# Tuning a minibinder against a Caldilineaceae acetyltransferase

An isoleucine on a strand of this Caldilineaceae acetyltransferase offers a greasy foothold, and the starting minibinder, 71 residues long, rests both an arginine and a valine against it.

Target sequence: MARLTTHVLILGGGAHAQTIADVLLQLCDAGQDVIIVGFLDDDPVRHGTCYQGIAVLGPTALAPTIEHDRSIVGIGDNRVRRQIFTTMAAAGLQFTTVRHPSAVLARDVAVGPGCYIGATAVVSIATQIGANVILNGTSCLGHHNVVGDHVHIGPGVTTAGNVTIGEGTQIGIGANILPGRTIGARCAVGAGAVVTHDVADGTTVVGVPARPVRP

Starting binder: SENARRLEAIGRGLERLPKDSPLIRSLLAQYRERRERGDYPARLVRQLAVNLKPAQKLARDARRAAEAARR

A model of the two together, with the target as the first chain:
Amino acid sequence: MARLTTHVLILGGGAHAQTIADVLLQLCDAGQDVIIVGFLDDDPVRHGTCYQGIAVLGPTALAPTIEHDRSIVGIGDNRVRRQIFTTMAAAGLQFTTVRHPSAVLARDVAVGPGCYIGATAVVSIATQIGANVILNGTSCLGHHNVVGDHVHIGPGVTTAGNVTIGEGTQIGIGANILPGRTIGARCAVGAGAVVTHDVADGTTVVGVPARPVRP
Amino acid sequence: SENARRLEAIGRGLERLPKDSPLIRSLLAQYRERRERGDYPARLVRQLAVNLKPAQKLARDARRAAEAARR
């Protein structure tokens, strides 16, 4: 009987990529049939470095030439992560979501490909999460949220019900989002901010209550 | 032991590769560390085996690119 082993390639070799690798190793320890082929990273200083015996094989452009089954982009910076994801998806790479076993996803939750879902994260009923999203540990998303592609949700973020977060937005550590708010695309919400009003596309907001900062 | 024999085979494959690559040097260092310690954790030996084929491919691709650049 053939055993299905999923070969995963991590695009990125820094701290976030290593965090993803650790979750995959925990899943392996628990019996999941997964192997990490390696990391890829565009910083030449990282080439040949290792984490837990897993090597940085070379730059990210090599991804289509290396035999593997699934990929995930392990880069915290939204612009860089989006660019690599988009480029490699266009080259035909398939992406997988890596979910910490302690994360709790309720019924009717949808999660797109290539996401990271950290330890003790909670996603309430009917929330939809797009592709290539980082949901850091201890964050809690309310029911019926819509989270766009390439969103980065920092640790300890809490959203209430019916929140929309537009593509490419970054939510800082410990921010709180009131019910029914719409945060637009490519926004930045400051650490610890309390979002009390809708946030227009491309806006940075900080504070309690969160207010736009000028460029 | 089976892991020791597997490690030796991996090491022979690695030793044939060009040492001017940071990747190849890193994989050799891991192999030599395991051999020197006499410590053969199955996961680390398997990880080295997983890395050998892409390392061989990347070495061949680099050689071909260098030949093409010379015209």
């Amino acid at each position: 009987m053939a055993r299905l082993t999923t070969h995963v390639l991590i695009l990125g070799g820094g701290a976030h990529a290593q965090t993803i690798a650790d979750v995959l190793l925990q899943l392996c320890d628990a019996g999941q049939d997964v192997i990490i082929v390696g990391f890829l990273d565009d910083d030449p200083v990282r080439h040949g470095t290792c984490y837990q015996g897993i090597a940085v094989l070379g730059p990210t452009a090599l991804a289509p030439t290396i035999e593997h089954d699934r990929s995930i982009v392990g880069i915290g910076d939204n612009r860089v992560r989006r660019q690599i994801f988009t480029t490699m998806a266009a080259a035909g790479l398939q992406f997988t979501t890596v979910r910490h076993p302690s994360a709790v996803l309720a019924r009717d939750v949808a999660v797109g490909p290539g996401c990271y879902i950290g330890a003790t994260a909670v996603v309430s009923i009917a929330t939809q999460i797009g592709a290539n999203v980082i949901l850091n540990g201890t964050s809690c998303l309310g029911h019926h949220n819509v989270v766009g592609d390439h969103v980065h949700i920092g640790p300890g973020v809490t959203t209430a019900g019916n929140v929309t977060i537009g593509e490419g937005t970054q939510i800082g550590i410990g921010a709180n989002i009131l019910p029914g708010r719409t945060i637009g695309a490519r926004c930045a919400v400051g650490a610890g901010a309390v979002v009390t009003h809708d946030v227009a596309d491309g806006t940075t907001v900080v504070g309690v209550p969160a207010r736009p900062v000028r460029p | 032991s089976e892991n020791a024999r597997r490690l030796e085979a991996i090491g022979r494959g690695l030793e044939r590769l060009p040492k001017d690559s940071p990747l190849i040097r890193s994989l050799l260092a891991q192999y030599r560390e395991r051999r020197e310690r006499g410590d053969y954790p199955a996961r680390l030996v398997r990880q080295l085996a997983v890395n050998l084929k892409p390392a061989q491919k990347l070495a061949r691709d680099a050689r071909r690119a260098a030949e093409a650049a010379r015209r």

That foothold is target Ile35. Every structure and effect described here is computed, not measured, and rests on a model's assessment of the predicted interface. Each trial mutates the parent, the best design so far, and its mutations carry forward only if the variant becomes the new parent.

## 1. What do p.Arg46Trp and p.Val50Phe do together?

Prediction: The pair underperforms badly in silico.

In the parent, binder Arg46 and Val50 sit on helix 3 and lean on target Ile35. With both made aromatic, the model cannot place the binder reliably. The rings may be too bulky here, though neither is tested alone.

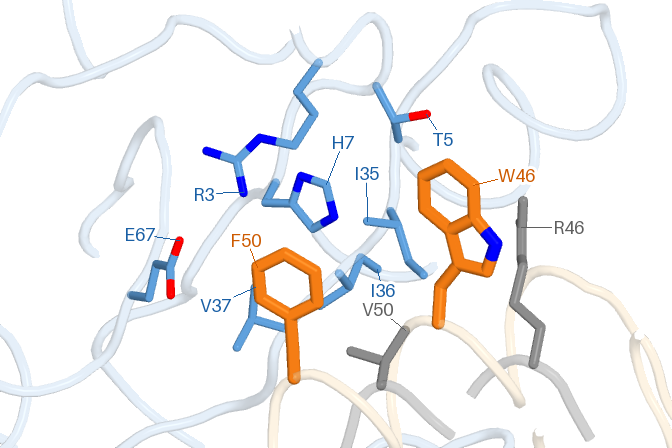
Mutations p.Arg46Trp and p.Val50Phe near target Thr5, Ile35 and Val37, with old side chains gray, new ones orange and target residues blue. Throughout, dashed lines are the polar contacts of just the one model drawn; the text goes by what most predictions agree on, which may be fewer bonds.

## 2. How does p.Ser26Leu fare?

Prediction: It is computed to be strongly unfavorable.

Binder Ser26, on helix 2, nestles against target Gly48 and hydrogen-bonds to its backbone. Leucine lacks the hydroxyl for that bond, and the variant has no dependable binding geometry. Losing the bond may contribute.

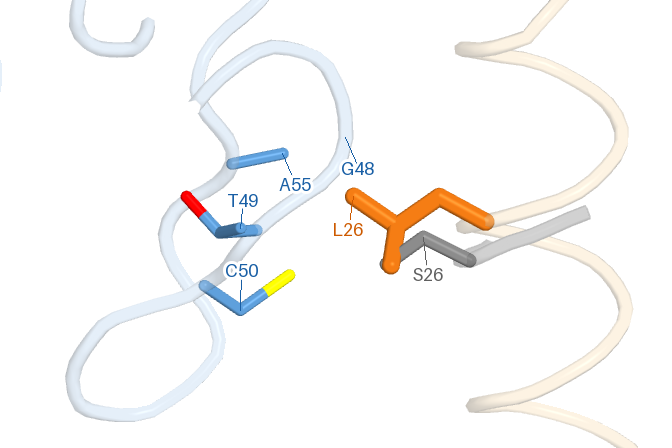
Mutation p.Ser26Leu, overlaid on the parent's pose, beside target Gly48, Thr49, Cys50 and Ala55.

## 3. What if p.Ser26Leu comes with p.Ala66Arg?

Prediction: This combination outperforms the parent in silico and replaces it.

Binder Leu26 trades serine's hydrogen bond for broader packing across target Gly48, Thr49, Cys50 and Ala55. Binder Asn51 also gains a hydrogen bond to the backbone of target Val37.

Position 66, on binder helix 3, makes no lasting target contact as alanine or arginine. It is the only difference from trial 2, so the contacts do not explain the reversal.

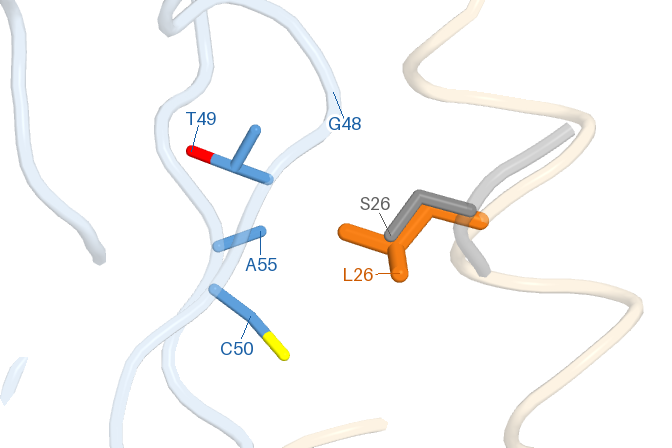
Mutation p.Ser26Leu with target Gly48, Thr49, Cys50 and Ala55.

## 4. What is the effect of p.Asn51Glu?

Prediction: The variant falls far short of its parent in silico.

On helix 3, binder Asn51 hydrogen-bonds to the target's Val37 backbone. Glutamate is longer, negatively charged and unable to donate a hydrogen bond, any of which might explain why no convincing complex emerges.

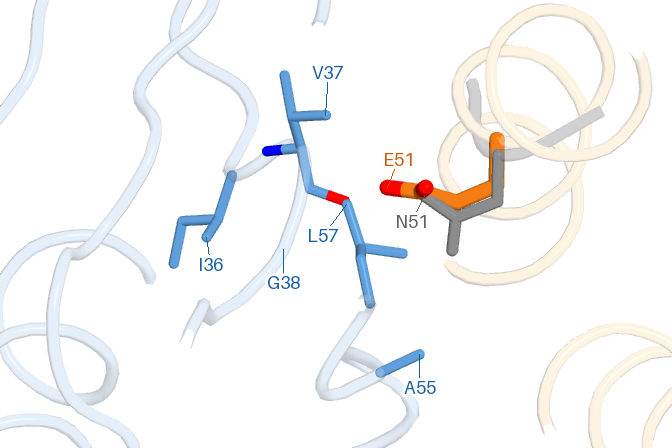
Mutation p.Asn51Glu, overlaid on the parent's pose, near target Val37, Ala55 and Leu57.

## 5. What happens with p.Leu23Phe?

Prediction: The swap is computed to be highly unfavorable.

Binder Leu23 reaches from helix 2 to target Leu57. Phenylalanine is also hydrophobic, yet it leaves the binder's placement uncertain, suggesting that size and shape matter at this contact.

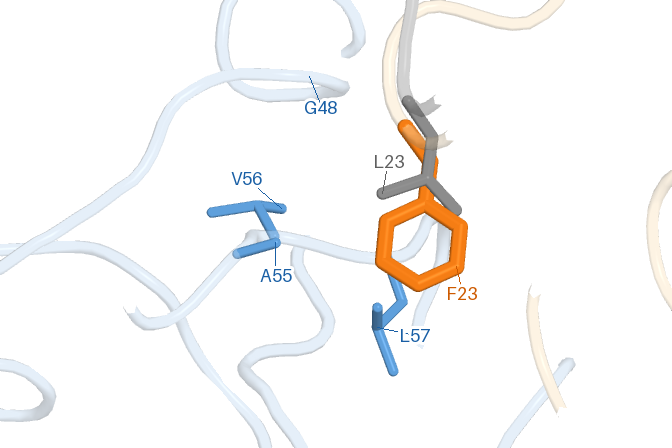
Mutation p.Leu23Phe, superimposed on the parent's pose, by target Gly48, Ala55, Val56 and Leu57.

## 6. Where do p.Leu26Ala and p.Leu44Glu lead?

Prediction: Together they underperform by a wide margin in silico.

Binder Ala26 keeps only target Gly48 from the patch that leucine covers. On helix 3, binder Leu44 grazes target Gln52 and Gly53, while Glu44 makes no persistent contact. Some new packing appears elsewhere, but binder Asn51 loses its backbone bond. The shrunken patch is a plausible cause, though the added charge could also matter.

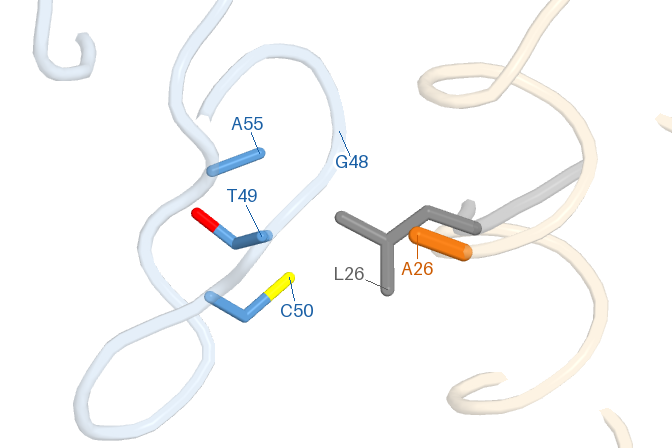
Mutation p.Leu26Ala facing target Gly48, Thr49, Cys50 and Ala55.

## 7. What does p.Pro54Val change?

Prediction: It is computed to be strongly favorable, and the variant becomes the parent.

Binder Pro54, in helix 3, only brushes target Ile66. Valine settles against both Leu57 and Ile66 of the target, and binder Lys57 gains a hydrogen bond to the target's Thr65 backbone. The branched hydrocarbon probably suits this nonpolar patch. Valine also restores the backbone NH that proline lacks, which may steady the helix.

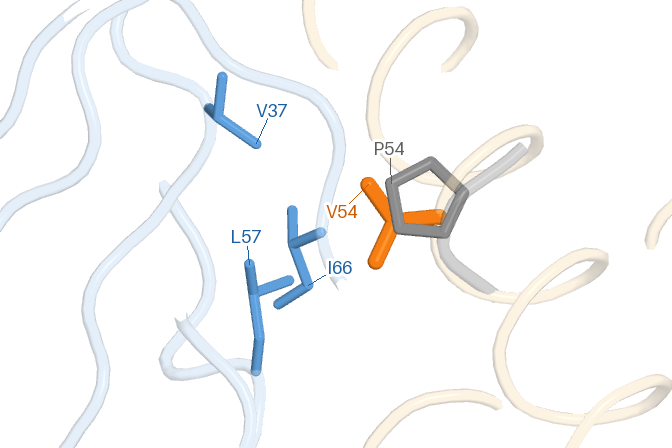
Mutation p.Pro54Val among target Val37, Leu57 and Ile66.

## 8. How do p.Arg43Gln and p.Val54Ser compare with the parent?

Prediction: In silico, they underperform it severely.

Binder Arg43, on helix 3, lies against target Leu25 and hydrogen-bonds to the Gln52 backbone. The shorter glutamine merely skims target Cys28, Val34 and Ile35. Small, polar Ser54 reduces valine's packing to glancing contact, and binder Gln30 loses its bond to the target's Gly53 backbone. Either mutation could be responsible.

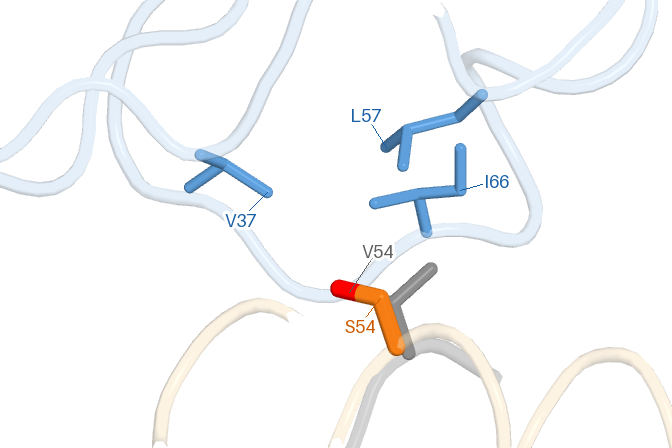
Mutation p.Val54Ser beside target Val37, Leu57 and Ile66.

## 9. What comes of p.Lys19Ile?

Prediction: It is computed to be roughly neutral, so the parent stays.

Binder position 19 lies in a loop, where neither side chain holds on to the target. Binder Pro22 picks up target His47 while binder Leu26 lets go of target Thr49, shifts that may offset each other.

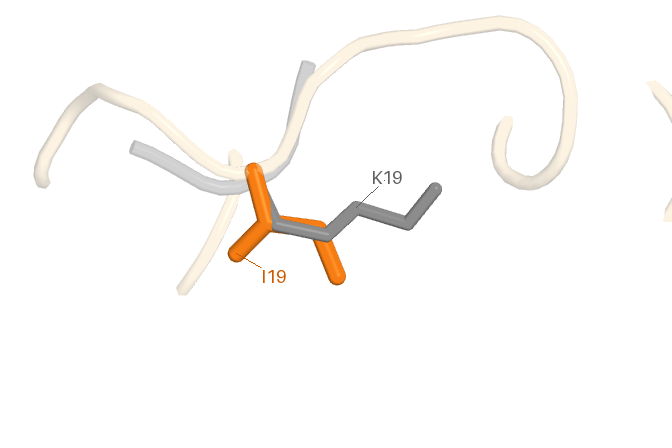
Mutation p.Lys19Ile, with no target residue near enough to draw.

## 10. What about p.Val50Ile with p.Asn51Leu?

Prediction: This pairing is computed to be very unfavorable.

Binder Ile50 retains valine's contacts with target Ile35 and Val37 and adds His7. Binder Leu51 meets target Ala55 but cannot make asparagine's backbone bond. Also gone are the binder's Leu26 contact with target Ala55, its Arg43 bond to target Gln52 and its Arg46 salt bridge with target Asp33. The new hydrophobic contacts apparently cannot repay those losses.

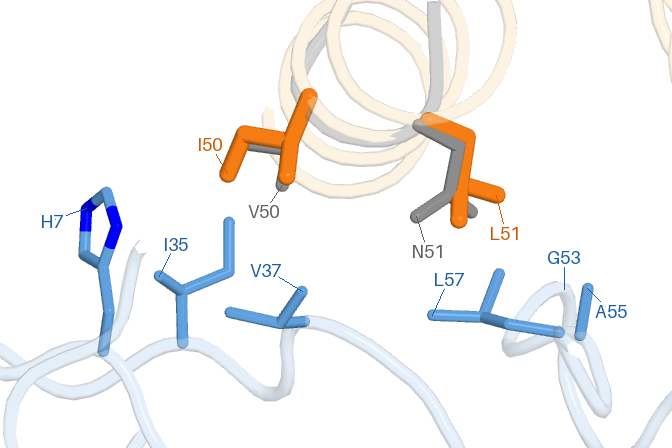
Mutations p.Val50Ile and p.Asn51Leu near target His7, Ile35, Val37 and Ala55.

## 11. How do p.Asn51Asp and p.Leu58Ser play out?

Prediction: The double mutant greatly underperforms in silico.

Binder Asp51 loses the bond to target Val37. Farther along helix 3, Ser58 gives up leucine's hydrophobic contact with target Leu62. Binder Gln47 now bonds to the Val37 backbone but leaves target Ile54, while binder Arg43 loses its Gln52 bond and Arg46 its Ile35 packing. The disturbance seems to spread along the helix.

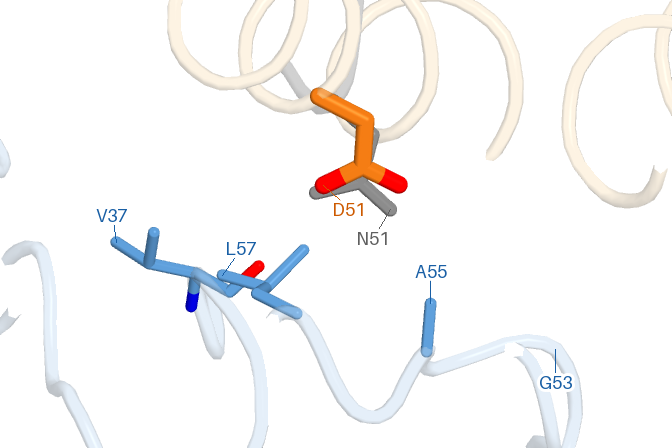
Mutation p.Asn51Asp with target Val37, Gly53, Ala55 and Leu57.

## 12. What does p.Asn51Asp do alone?

Prediction: It is computed to be unfavorable, though less so than the preceding pair.

Aspartate matches asparagine in size, yet binder Asp51 only grazes target Val37 and nearby residues, and binder Gln30 loses its bond to target Gly53. This suggests that the Val37 backbone needs the amide's hydrogen-bond donor. The steeper drop in trial 11 implies that binder Leu58 contributes too.

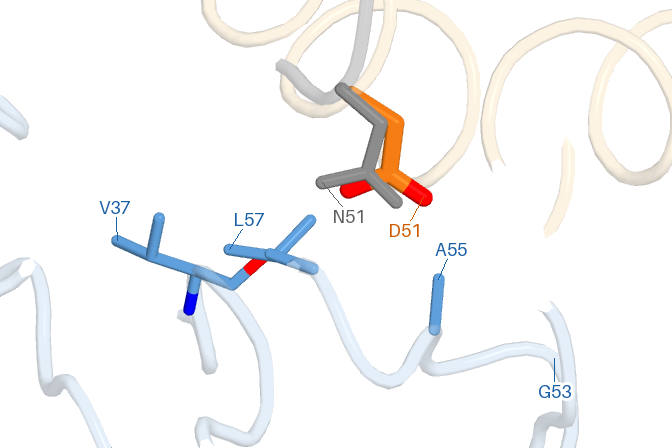
Mutation p.Asn51Asp beside target Val37, Gly53, Ala55 and Leu57.

## 13. What follows from p.Lys57Ala and p.Leu58Ala?

Prediction: The two alanines underperform the parent in silico.

Binder Lys57 bonds to the target's Thr65 backbone, and binder Leu58 rests on target Leu62. Neither alanine keeps its contact, presumably because a methyl group cannot reach. A new bond from binder Gln47 to the target's Val37 backbone does not appear to compensate.

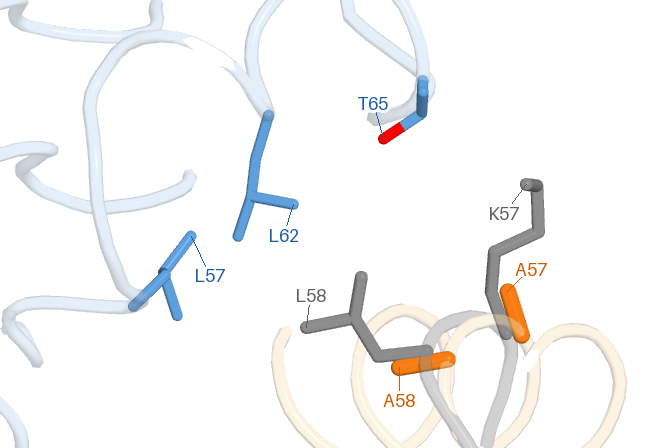
Mutations p.Lys57Ala and p.Leu58Ala opposite target Leu57, Leu62 and Thr65.

## 14. How does the design respond to p.Leu23Met and p.Val50Lys?

Prediction: The combination is computed to be sharply unfavorable.

In the parent, binder Leu23 touches target Leu57, and binder Val50 covers target Ile35 and Val37. The variant yields no trustworthy docked arrangement. Pressing a charged lysine onto a nonpolar patch is probably costly, but the flexible methionine may share the blame.

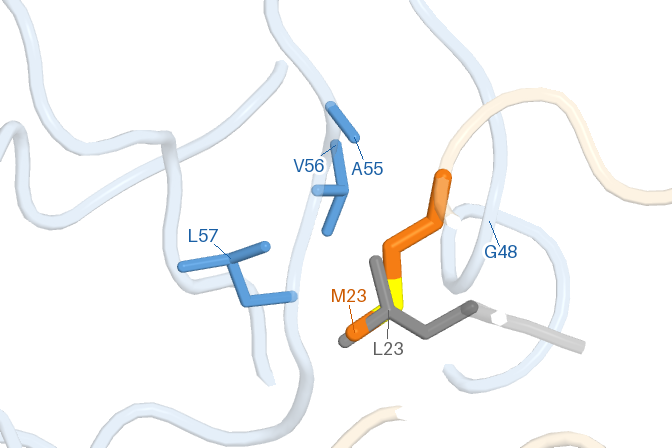
Mutation p.Leu23Met near target Gly48, Ala55, Val56 and Leu57.

## 15. What do p.Leu26Met and p.Val54Leu bring?

Prediction: They underperform heavily in silico.

Binder Met26 keeps most of leucine's patch but misses target Thr49, and binder Leu54 still meets target Leu57 and Ile66. Binder Gln47 gains a bond to the target's Val37 backbone but leaves Ile54. Binder Val50 slips off target Ile35, and Lys57 loses its bond to target Thr65. The larger residue at 54 may displace helix 3, though the two mutations are not separated.

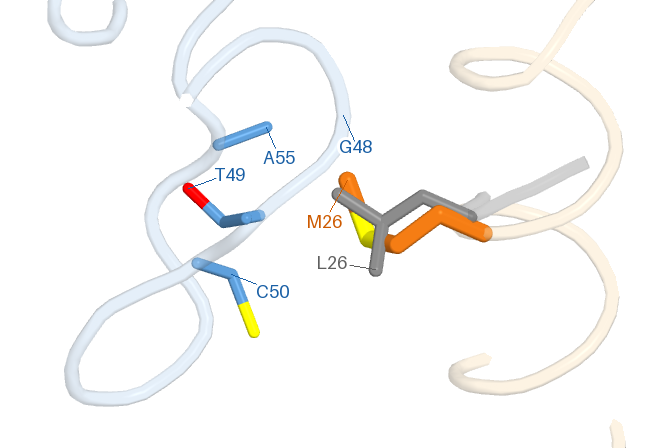
Mutation p.Leu26Met alongside target Gly48, Thr49, Cys50 and Ala55.

## What does this target want from a binder?

The best design comes from trial 7. It carries p.Ser26Leu, p.Pro54Val and p.Ala66Arg, and far outperforms the starting binder in silico.

Final binder: SENARRLEAIGRGLERLPKDSPLIRLLLAQYRERRERGDYPARLVRQLAVNLKVAQKLARDARRAREAARR

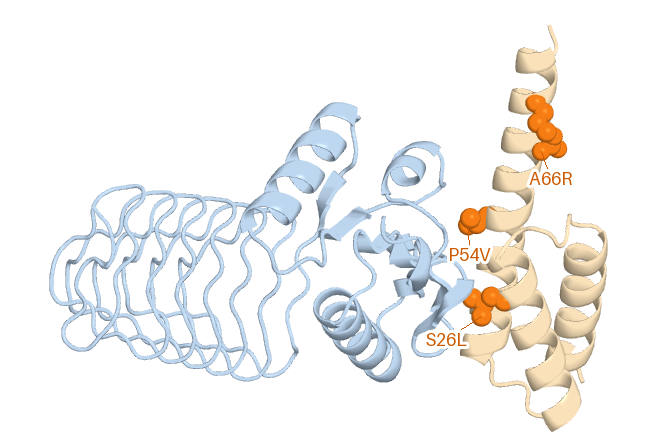
The final complex, with the target pale blue, the binder pale orange and the side chains from p.Ser26Leu, p.Pro54Val and p.Ala66Arg as orange spheres.

The predictions favor closely fitted aliphatic side chains. The clearest case is binder Val54 against target Leu57 and Ile66. Around it, binder Leu23 meets target Leu57, binder Val50 covers target Ile35 and Val37, and binder Leu58 reaches target Leu62. Binder Leu26 spans the patch around target Gly48, but is favored only in the company of Arg66, for reasons the contacts leave open.

They also favor polar side chains that hydrogen-bond to the target's backbone. The best supported is binder Asn51, a neutral amide directed at target Val37. Binder Gln30, Arg43, Gln47 and Lys57 bond to target Gly53, Gln52, Ile36 and Thr65 respectively, while binder Arg46 pairs with target Asp33.

The single mutations argue against an acid at binder position 51, phenylalanine at 23 and proline at 54. Less directly, the paired mutations caution against aromatics at 46 and 50, a charge at 50, serine or leucine at 54, and shorter side chains at 26, 43, 57 and 58. Added packing is computed to pay off best when the surrounding hydrogen bonds survive.